The target is a carboxypeptidase regulatory-like domain-containing protein from Tuwongella immobilis, with the sequence: MTRLTAVMLVLVGTLVGCEGKPEMRSEPKPIQGKVSLASGKAPKGVTLSLQPMDNGVPVGMKVGADGSFSGQAIPGKYMFFFTVPEDAKGADRSAAMEGIKLIPEAYRSPKEANVVDVKSGSDIAIEVK

The starting design, a helical minibinder of 78 residues, is: SLLEYIEREFRRVMRLRVSPLMRRIIENQMETFQGAVAELAELERAGAPQGEIEAMREVVRMTSRHLNLRFDEVRRQQ

Backbone model:
Amino acid sequence: MTRLTAVMLVLVGTLVGCEGKPEMRSEPKPIQGKVSLASGKAPKGVTLSLQPMDNGVPVGMKVGADGSFSGQAIPGKYMFFFTVPEDAKGADRSAAMEGIKLIPEAYRSPKEANVVDVKSGSDIAIEVK
Amino acid sequence: SLLEYIEREFRRVMRLRVSPLMRRIIENQMETFQGAVAELAELERAGAPQGEIEAMREVVRMTSRHLNLRFDEVRRQQ
């Protein structure tokens, strides 16, 4: 039961004191934003990948038809890049393969020049030039 | 194992020329990876909810992939 599972996790924390692993259990926050290409087209179907520069956890988010993306991330600085998801199949893979063609090579792997500062509650603007 | 492979690659790569910034990024992600592997083992041992186990598996997978991208970049820069 999901409620019992959640209570059991809380009870373990309270019953055994503060035996947390804070680094691995830091709370990701909701994030959202848009990808803008110089072409004006949205790279629908690709994954926007965030590689942490500090203490974050890697994030992957699918880019929508209007360039929007949403997910959860630990606030901090990330290198951003775009990929075709390794596990994409069928129409999803075909769409991602078309979308990645819109992405310049410089944005297809993590580069120190391509950084975004992820903050809770703020829209993230990713510009691909 | 994935842990042994990544730890071996880490040792090999960190003997090469690695910029201070890239070294910090790799070391931070290595700590995250090792912590995620340890947490996954604990979740599995404790019989945690499958959703929690699957989320931690994803952290392990993503961190290992990002480390491999960094290792490849260091090798290209030699």

The site combines target strand residues Gln51, Pro52, Met79 and Phe81 with loops that include Met53 to Pro58 and Pro110 to Glu112. The binder covers it with helices 2 and 3. All structures and binding outcomes here are computed predictions rather than measurements. Each mutant is made from, and compared with, the best design so far, called the reference. Mutations are always in the binder.

There is reason to expect that Glu52 to Lys makes binding weaker. Glu52, on helix 3, has no steady contact with the target, yet with lysine there the binder cannot be placed with confidence. The mutation reverses a charge, but no direct contact explains the result. The starting design remains the reference.

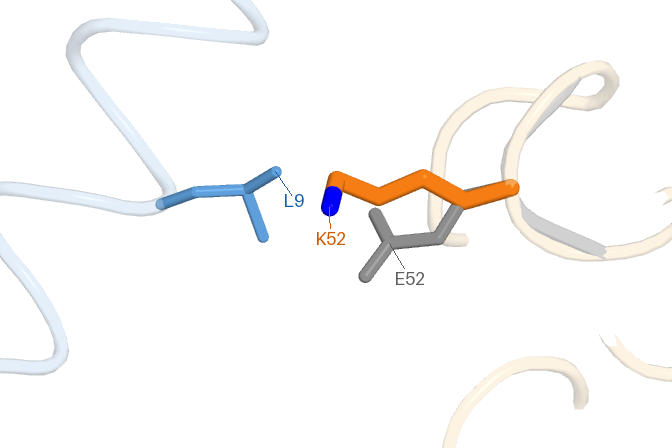
Glu52 to Lys on the reference pose near target Leu9, with the old side chain in gray, the new one in orange and the target in blue. Each close-up shows one of several predicted models, with close polar atoms joined by dashes; the text goes by what most predictions agree on, which may be fewer bonds.

The mutant with Arg65 to Gly and His66 to Asn, both on helix 3, is predicted to gain a great deal of affinity. Arg65 formed a salt bridge with target Glu86, which glycine gives up. His66 packed against target Gln51, Pro58 and Phe81 and hydrogen-bonded to Gln51 through its own backbone. The smaller Asn66 also bonds to Gln51 and rests on Pro58. The pose shifts, taking binder Leu21 from target Met53 to Met79 and pairing binder Arg24 with target Glu112. Less bulk may let the helices settle more favorably, though neither mutation can be credited alone. This mutant becomes the reference.

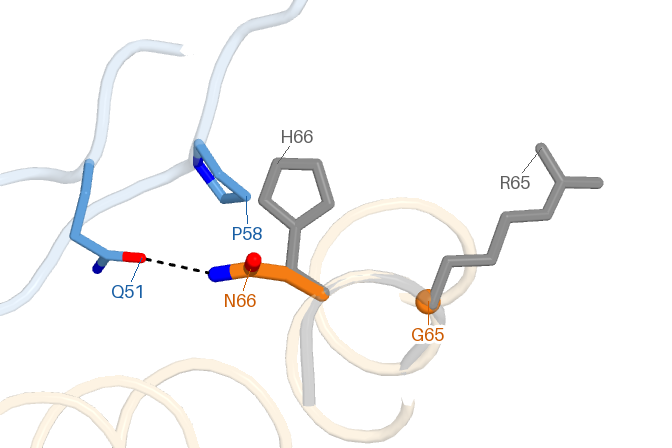
Arg65 to Gly and His66 to Asn, with target Gln51 and Pro58.

One would expect the Leu69 to Ile mutant, compared with the reference, to bind much more weakly. Leu69, on helix 3, packs against target Glu86 in the current pose, whereas isoleucine finds no steady partner. Binder Asn28 also trades its packing on target Asn55 for a hydrogen bond to the backbone of Met53. Leucine and isoleucine are equally large, but isoleucine branches nearer the backbone, so shape may matter here. The reference is kept.

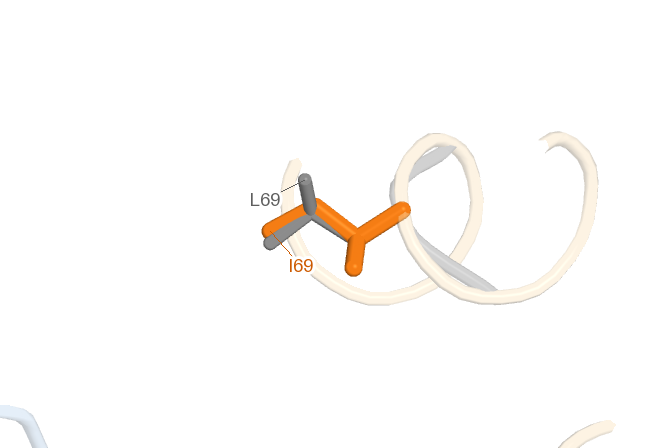
Leu69 to Ile, with no target residue near enough to be drawn.

Leu21 to Thr with Thr32 to Asn likely disfavors complex formation, and strongly so. On helix 2, Leu21 lay against target Met79, Lys111 and Glu112, while Thr32 packed on target Gly56 and hydrogen-bonded to its backbone. The mutant has no reliable bound structure. Threonine is smaller and more polar than leucine, and asparagine places its polar groups differently from threonine, so either could be responsible. Neither is retained.

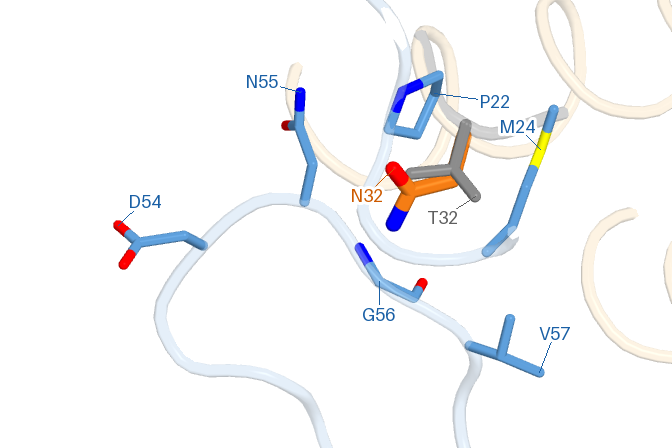
Thr32 to Asn on the reference pose, with target residues including Asp54, Asn55 and Gly56.

The next mutations are Gln29 to Leu and Met62 to Ile, and the predicted effect is a far looser hold on the target. Gln29, on helix 2, hydrogen-bonded to the backbone of target Gly56 and packed on Pro58. Met62, on helix 3, lay against target Val57. No dependable complex emerges. Leucine cannot supply glutamine's hydrogen bond, and isoleucine lacks methionine's reach and flexibility, so both are plausible causes. The reference stands.

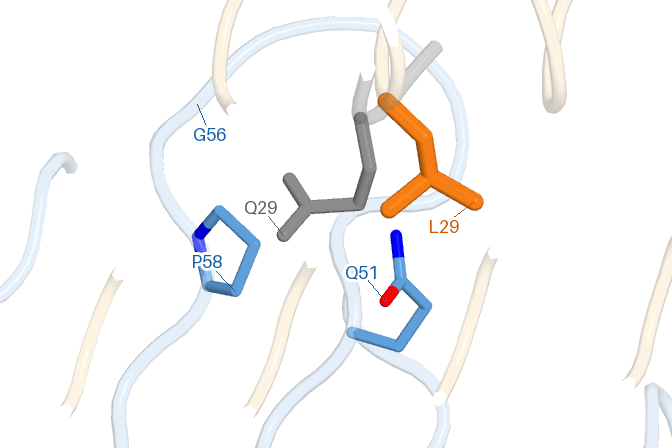
Gln29 to Leu, with target Gln51, Gly56 and Pro58.

Glu31 to Lys with Leu69 to Gly seems, in the model, to hurt badly. Glu31, on helix 2, hydrogen-bonded to target Asn55, and Leu69 met target Glu86. Neither replacement has a steady contact, and the pose shifts. Glycine removes the side chain at 69 and tends to destabilize helices, which could account for much of the loss, but the lysine may contribute. Both are dropped.

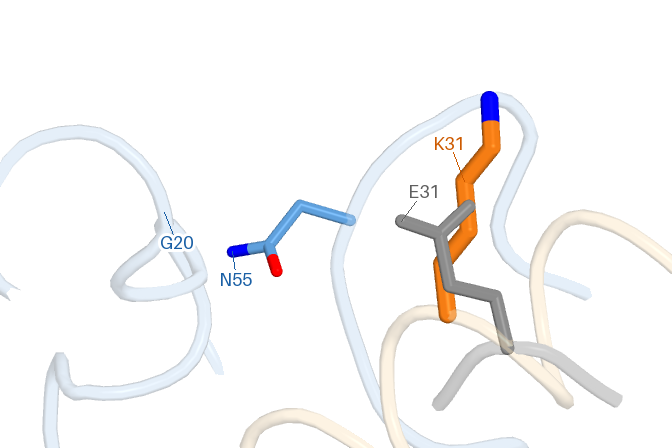
Glu31 to Lys, with target Gly20 and Asn55.

There is reason to expect that Glu31 to Ile makes binding weaker. Isoleucine still packs against target Asn55 but cannot hydrogen-bond to it as glutamate did. A hydrocarbon side chain is probably a poor match for this polar neighbor, and the reference is unchanged.

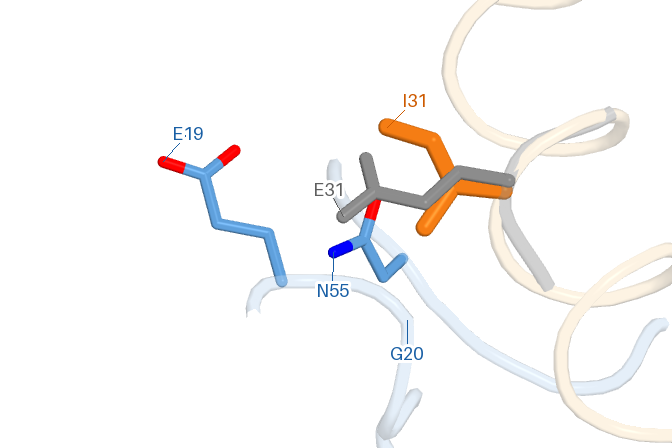
Glu31 to Ile, with target Glu19, Gly20 and Asn55.

The mutant with Arg24 to Lys and Glu73 to His is predicted to lose much of its affinity. Arg24, on helix 2, formed a salt bridge with target Glu112, while Glu73, on helix 3, only grazed target Ser109. The mutant's position on the target is uncertain. Lysine preserves the charge but lacks arginine's broad, flat bonding group, which may matter in this pose. The histidine's share is unknown, and neither mutation is kept.

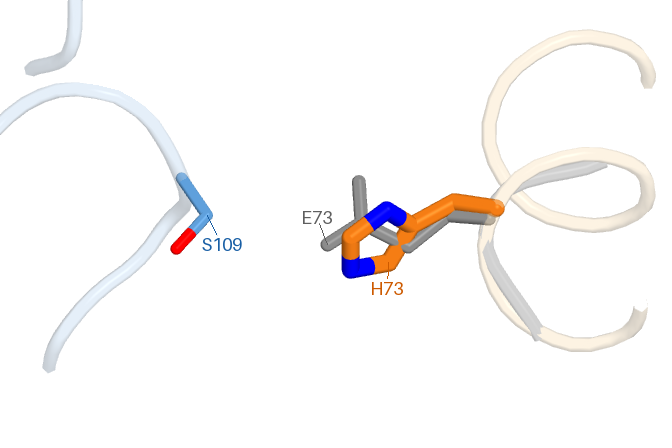
Glu73 to His on the reference pose, with target Ser109.

One would expect the mutant with Asn28 to Thr and Leu69 to His to bind far more weakly than the reference. Asn28, on helix 2, packed against target Asp54 and Asn55, which threonine hardly reaches. His69 keeps leucine's contact with target Glu86 and adds a hydrogen bond to it. Either the loss at 28 outweighs that bond, or touching Glu86 is not what makes leucine useful. The reference stays.

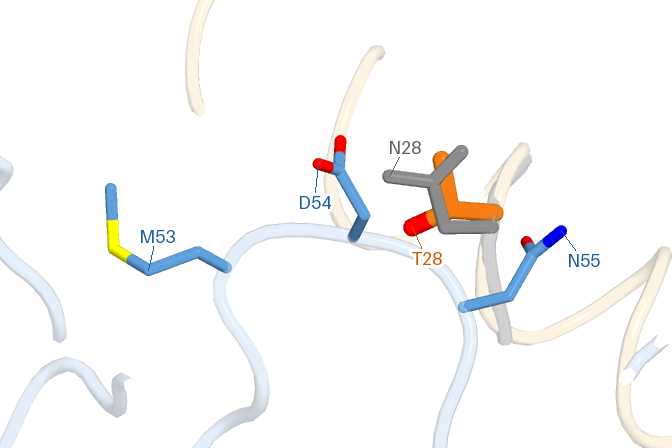
Asn28 to Thr, with target Met53, Asp54 and Asn55.

Arg24 to Lys with Ala48 to Arg likely disfavors complex formation by a wide margin. Ala48 lies in a binder loop without steady target contact, whereas Arg24 pairs with target Glu112. Again no trustworthy pose is found. Lys24 is common to this mutant and the His73 one, which casts suspicion on it, although it has not been tested alone. The pair is discarded.

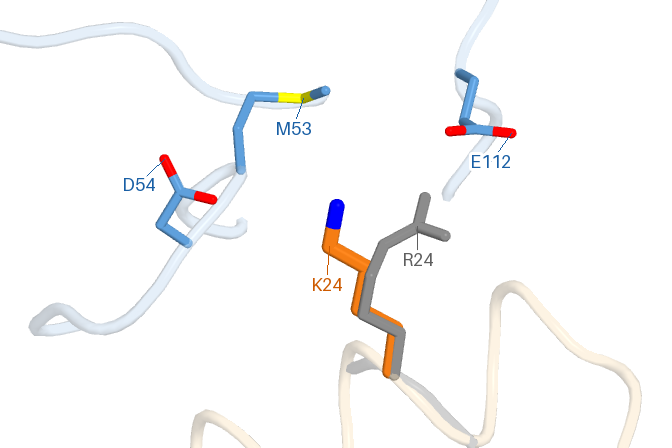
Arg24 to Lys on the reference pose, with target Met53, Asp54 and Glu112.

The next mutations are Asn28 to Tyr and Thr32 to Ser, and the predicted effect is a much looser hold. The original residues lie a helical turn apart, against target Asp54 to Gly56. The mutant cannot be positioned reliably. Tyrosine may be too bulky beside this loop, while serine keeps threonine's hydroxyl but loses a methyl group that could aid packing. The reference is retained.

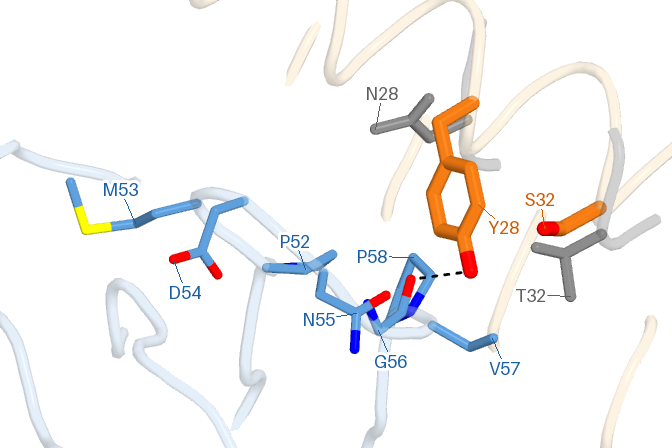
Asn28 to Tyr and Thr32 to Ser, with target Pro52 to Pro58.

Glu42 to Ala with Leu69 to Met seems, by prediction, to hurt considerably. Position 42, on helix 2, has no steady target contact before or after. Met69 loses leucine's contact with target Glu86, and binder Asn28, Glu31 and Thr32 lose contacts with target Asn55 and Gly56. Every replacement of Leu69 has accompanied a large predicted loss, suggesting that its particular shape helps seat the binder, though only isoleucine was tested alone. Neither mutation is carried forward.

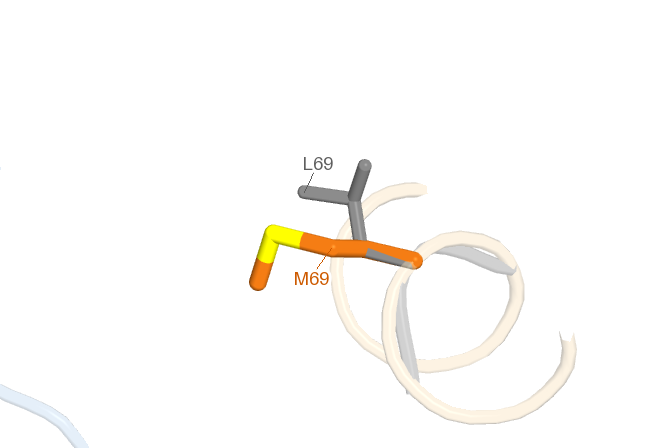
Leu69 to Met, with no target residue near enough to be drawn.

There is reason to expect that Glu31 to Arg with Met56 to Glu makes binding stronger. Arg31 gives up the hydrogen bond to target Asn55 and only brushes it. On helix 3, Met56 scarcely touched target Met24, but Glu56 forms a salt bridge with target Arg25. The pose shifts, and binder Asn28 stops packing on target Asn55. The new charge pair is a plausible source of the gain, though it is not isolated, and the bond from position 31 is evidently dispensable here. This mutant becomes the reference.

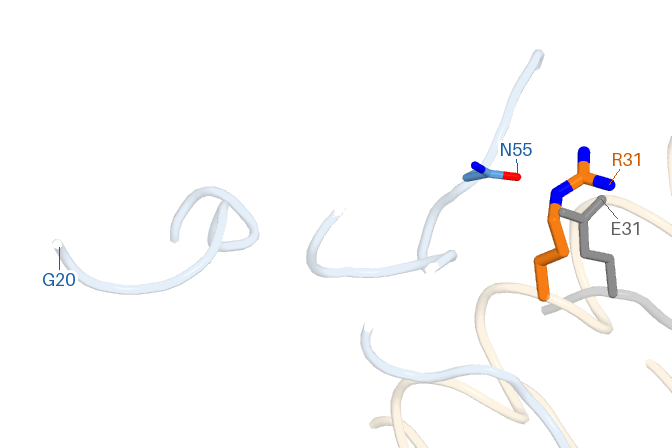
Glu31 to Arg, with target Gly20 and Asn55.

The Arg70 to Met mutant is predicted to gain affinity. Arg70, on helix 3, packed on target Phe81 without a charge partner. Methionine lies against target Gln51, Met79 and Pro110, a largely nonpolar patch that probably suits a flexible, uncharged chain better. As the pose shifts, binder Ser19 hydrogen-bonds to target Glu112, binder Met22 reaches target Met79, and binder Leu21 returns to target Met53. The salt bridge from binder Arg24 disappears, so it is not required in every pose. This mutant is the new reference.

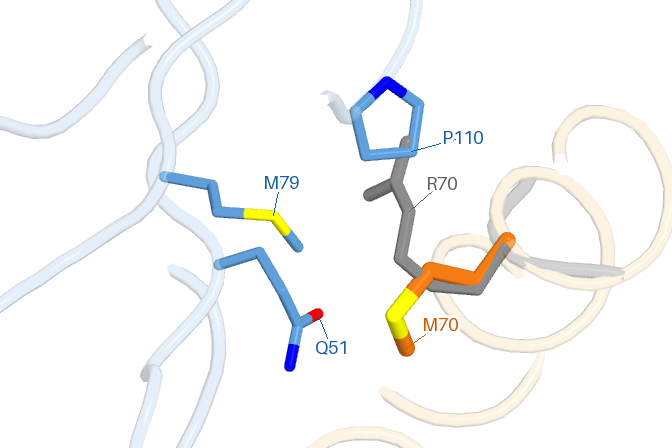
Arg70 to Met, with target Gln51, Met79 and Pro110.

One would expect the mutant with Leu21 to Ala and Glu39 to Arg to bind about as tightly as the reference. Leu21 packed on target Met53 and Glu112, while alanine just grazes Glu112. Position 39, on helix 2, had no steady contact and now brings a positive charge near target Arg25. Both look unfavorable, and the contacts do not explain the tolerance. A large side chain at 21 appears unnecessary in this setting. The reference is kept.

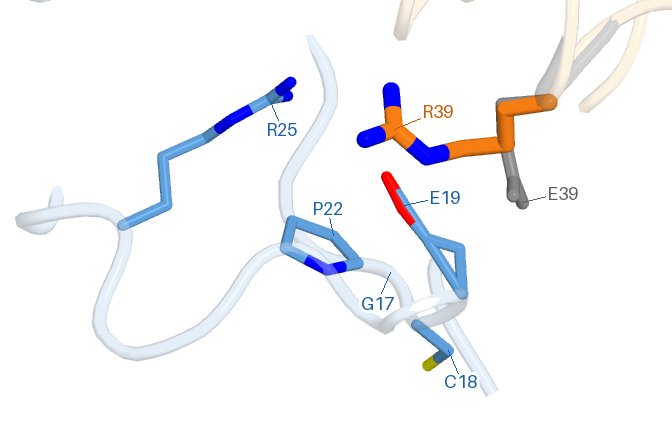
Glu39 to Arg, with target residues including Glu19, Pro22 and Arg25.

Glu39 to Ala with Glu73 to Arg likely disfavors complex formation. Neither glutamate nor alanine at 39 has a steady target contact. Glu73 in the current pose hydrogen-bonds to target Ser109 and forms a salt bridge with Lys111. Arginine instead packs on Ser109 and bonds to the backbone of target Arg108. The pose shifts, undoing the contacts that binder Ser19, Leu21 and Met22 gained with Met70. A long, positive side chain may sit poorly by this basic loop, although Ala39 could contribute. Both are rejected.

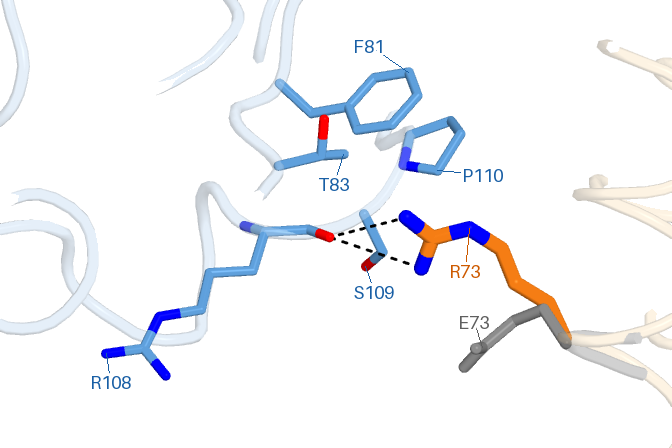
Glu73 to Arg, with target residues including Arg108, Ser109 and Pro110.

The next mutation is Glu73 to Ala, and the predicted hold is neither appreciably tighter nor looser. Alanine gives up the bonds to target Ser109 and Lys111 and only skims Pro110. Binder Gln29 gains a hydrogen bond to target Gln51, while binder Met70 loses touch with target Met79. The salt bridge therefore seems to add little overall, so its loss alone is unlikely to explain the Arg73 mutant. The reference stands.

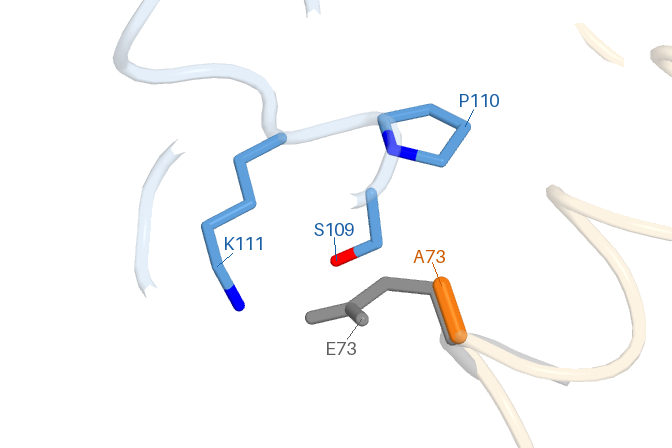
Glu73 to Ala, with target Ser109, Pro110 and Lys111.

The best design overall carries Glu31 to Arg, Met56 to Glu, Arg65 to Gly, His66 to Asn and Arg70 to Met. It is predicted to bind far better than the starting design, with a confidently modelled interface. Its sequence is: SLLEYIEREFRRVMRLRVSPLMRRIIENQMRTFQGAVAELAELERAGAPQGEIEAEREVVRMTSGNLNLMFDEVRRQQ

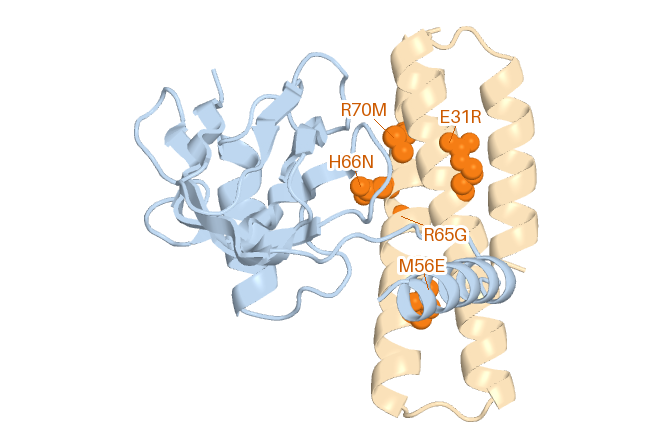
The final complex, with the target in pale blue, the binder in pale orange and side chains that differ from the start as orange spheres.

For this target, the predictions favor nonpolar side chains over the central surface. Binder Met70, Met22 and Ile25 meet target Met79, binder Leu69 lies on target Phe81 and Pro110, and binder Val59, Met62 and Thr63 cover target Val57 and Pro58. Single mutations support methionine over arginine at 70 and leucine over isoleucine at 69. The other positions rest on modelled contacts or paired mutations.

Among polar groups, the predictions favor binder Asn66, alongside Gly65, bonding to target Gln51, and binder Gln29 bonding to the backbone of target Gly56. They also favor binder Glu56, introduced with Arg31, opposite target Arg25. Binder positions 21 and 73 appear to tolerate alanine in the final pose. The choices to avoid are replacing Leu69, isoleucine at 31 and lysine at 52, and, on evidence from pairs only, lysine at 24, arginine at 73 and disturbing Asn28, Gln29 or Thr32 beside the target's Asp54 to Gly56 loop.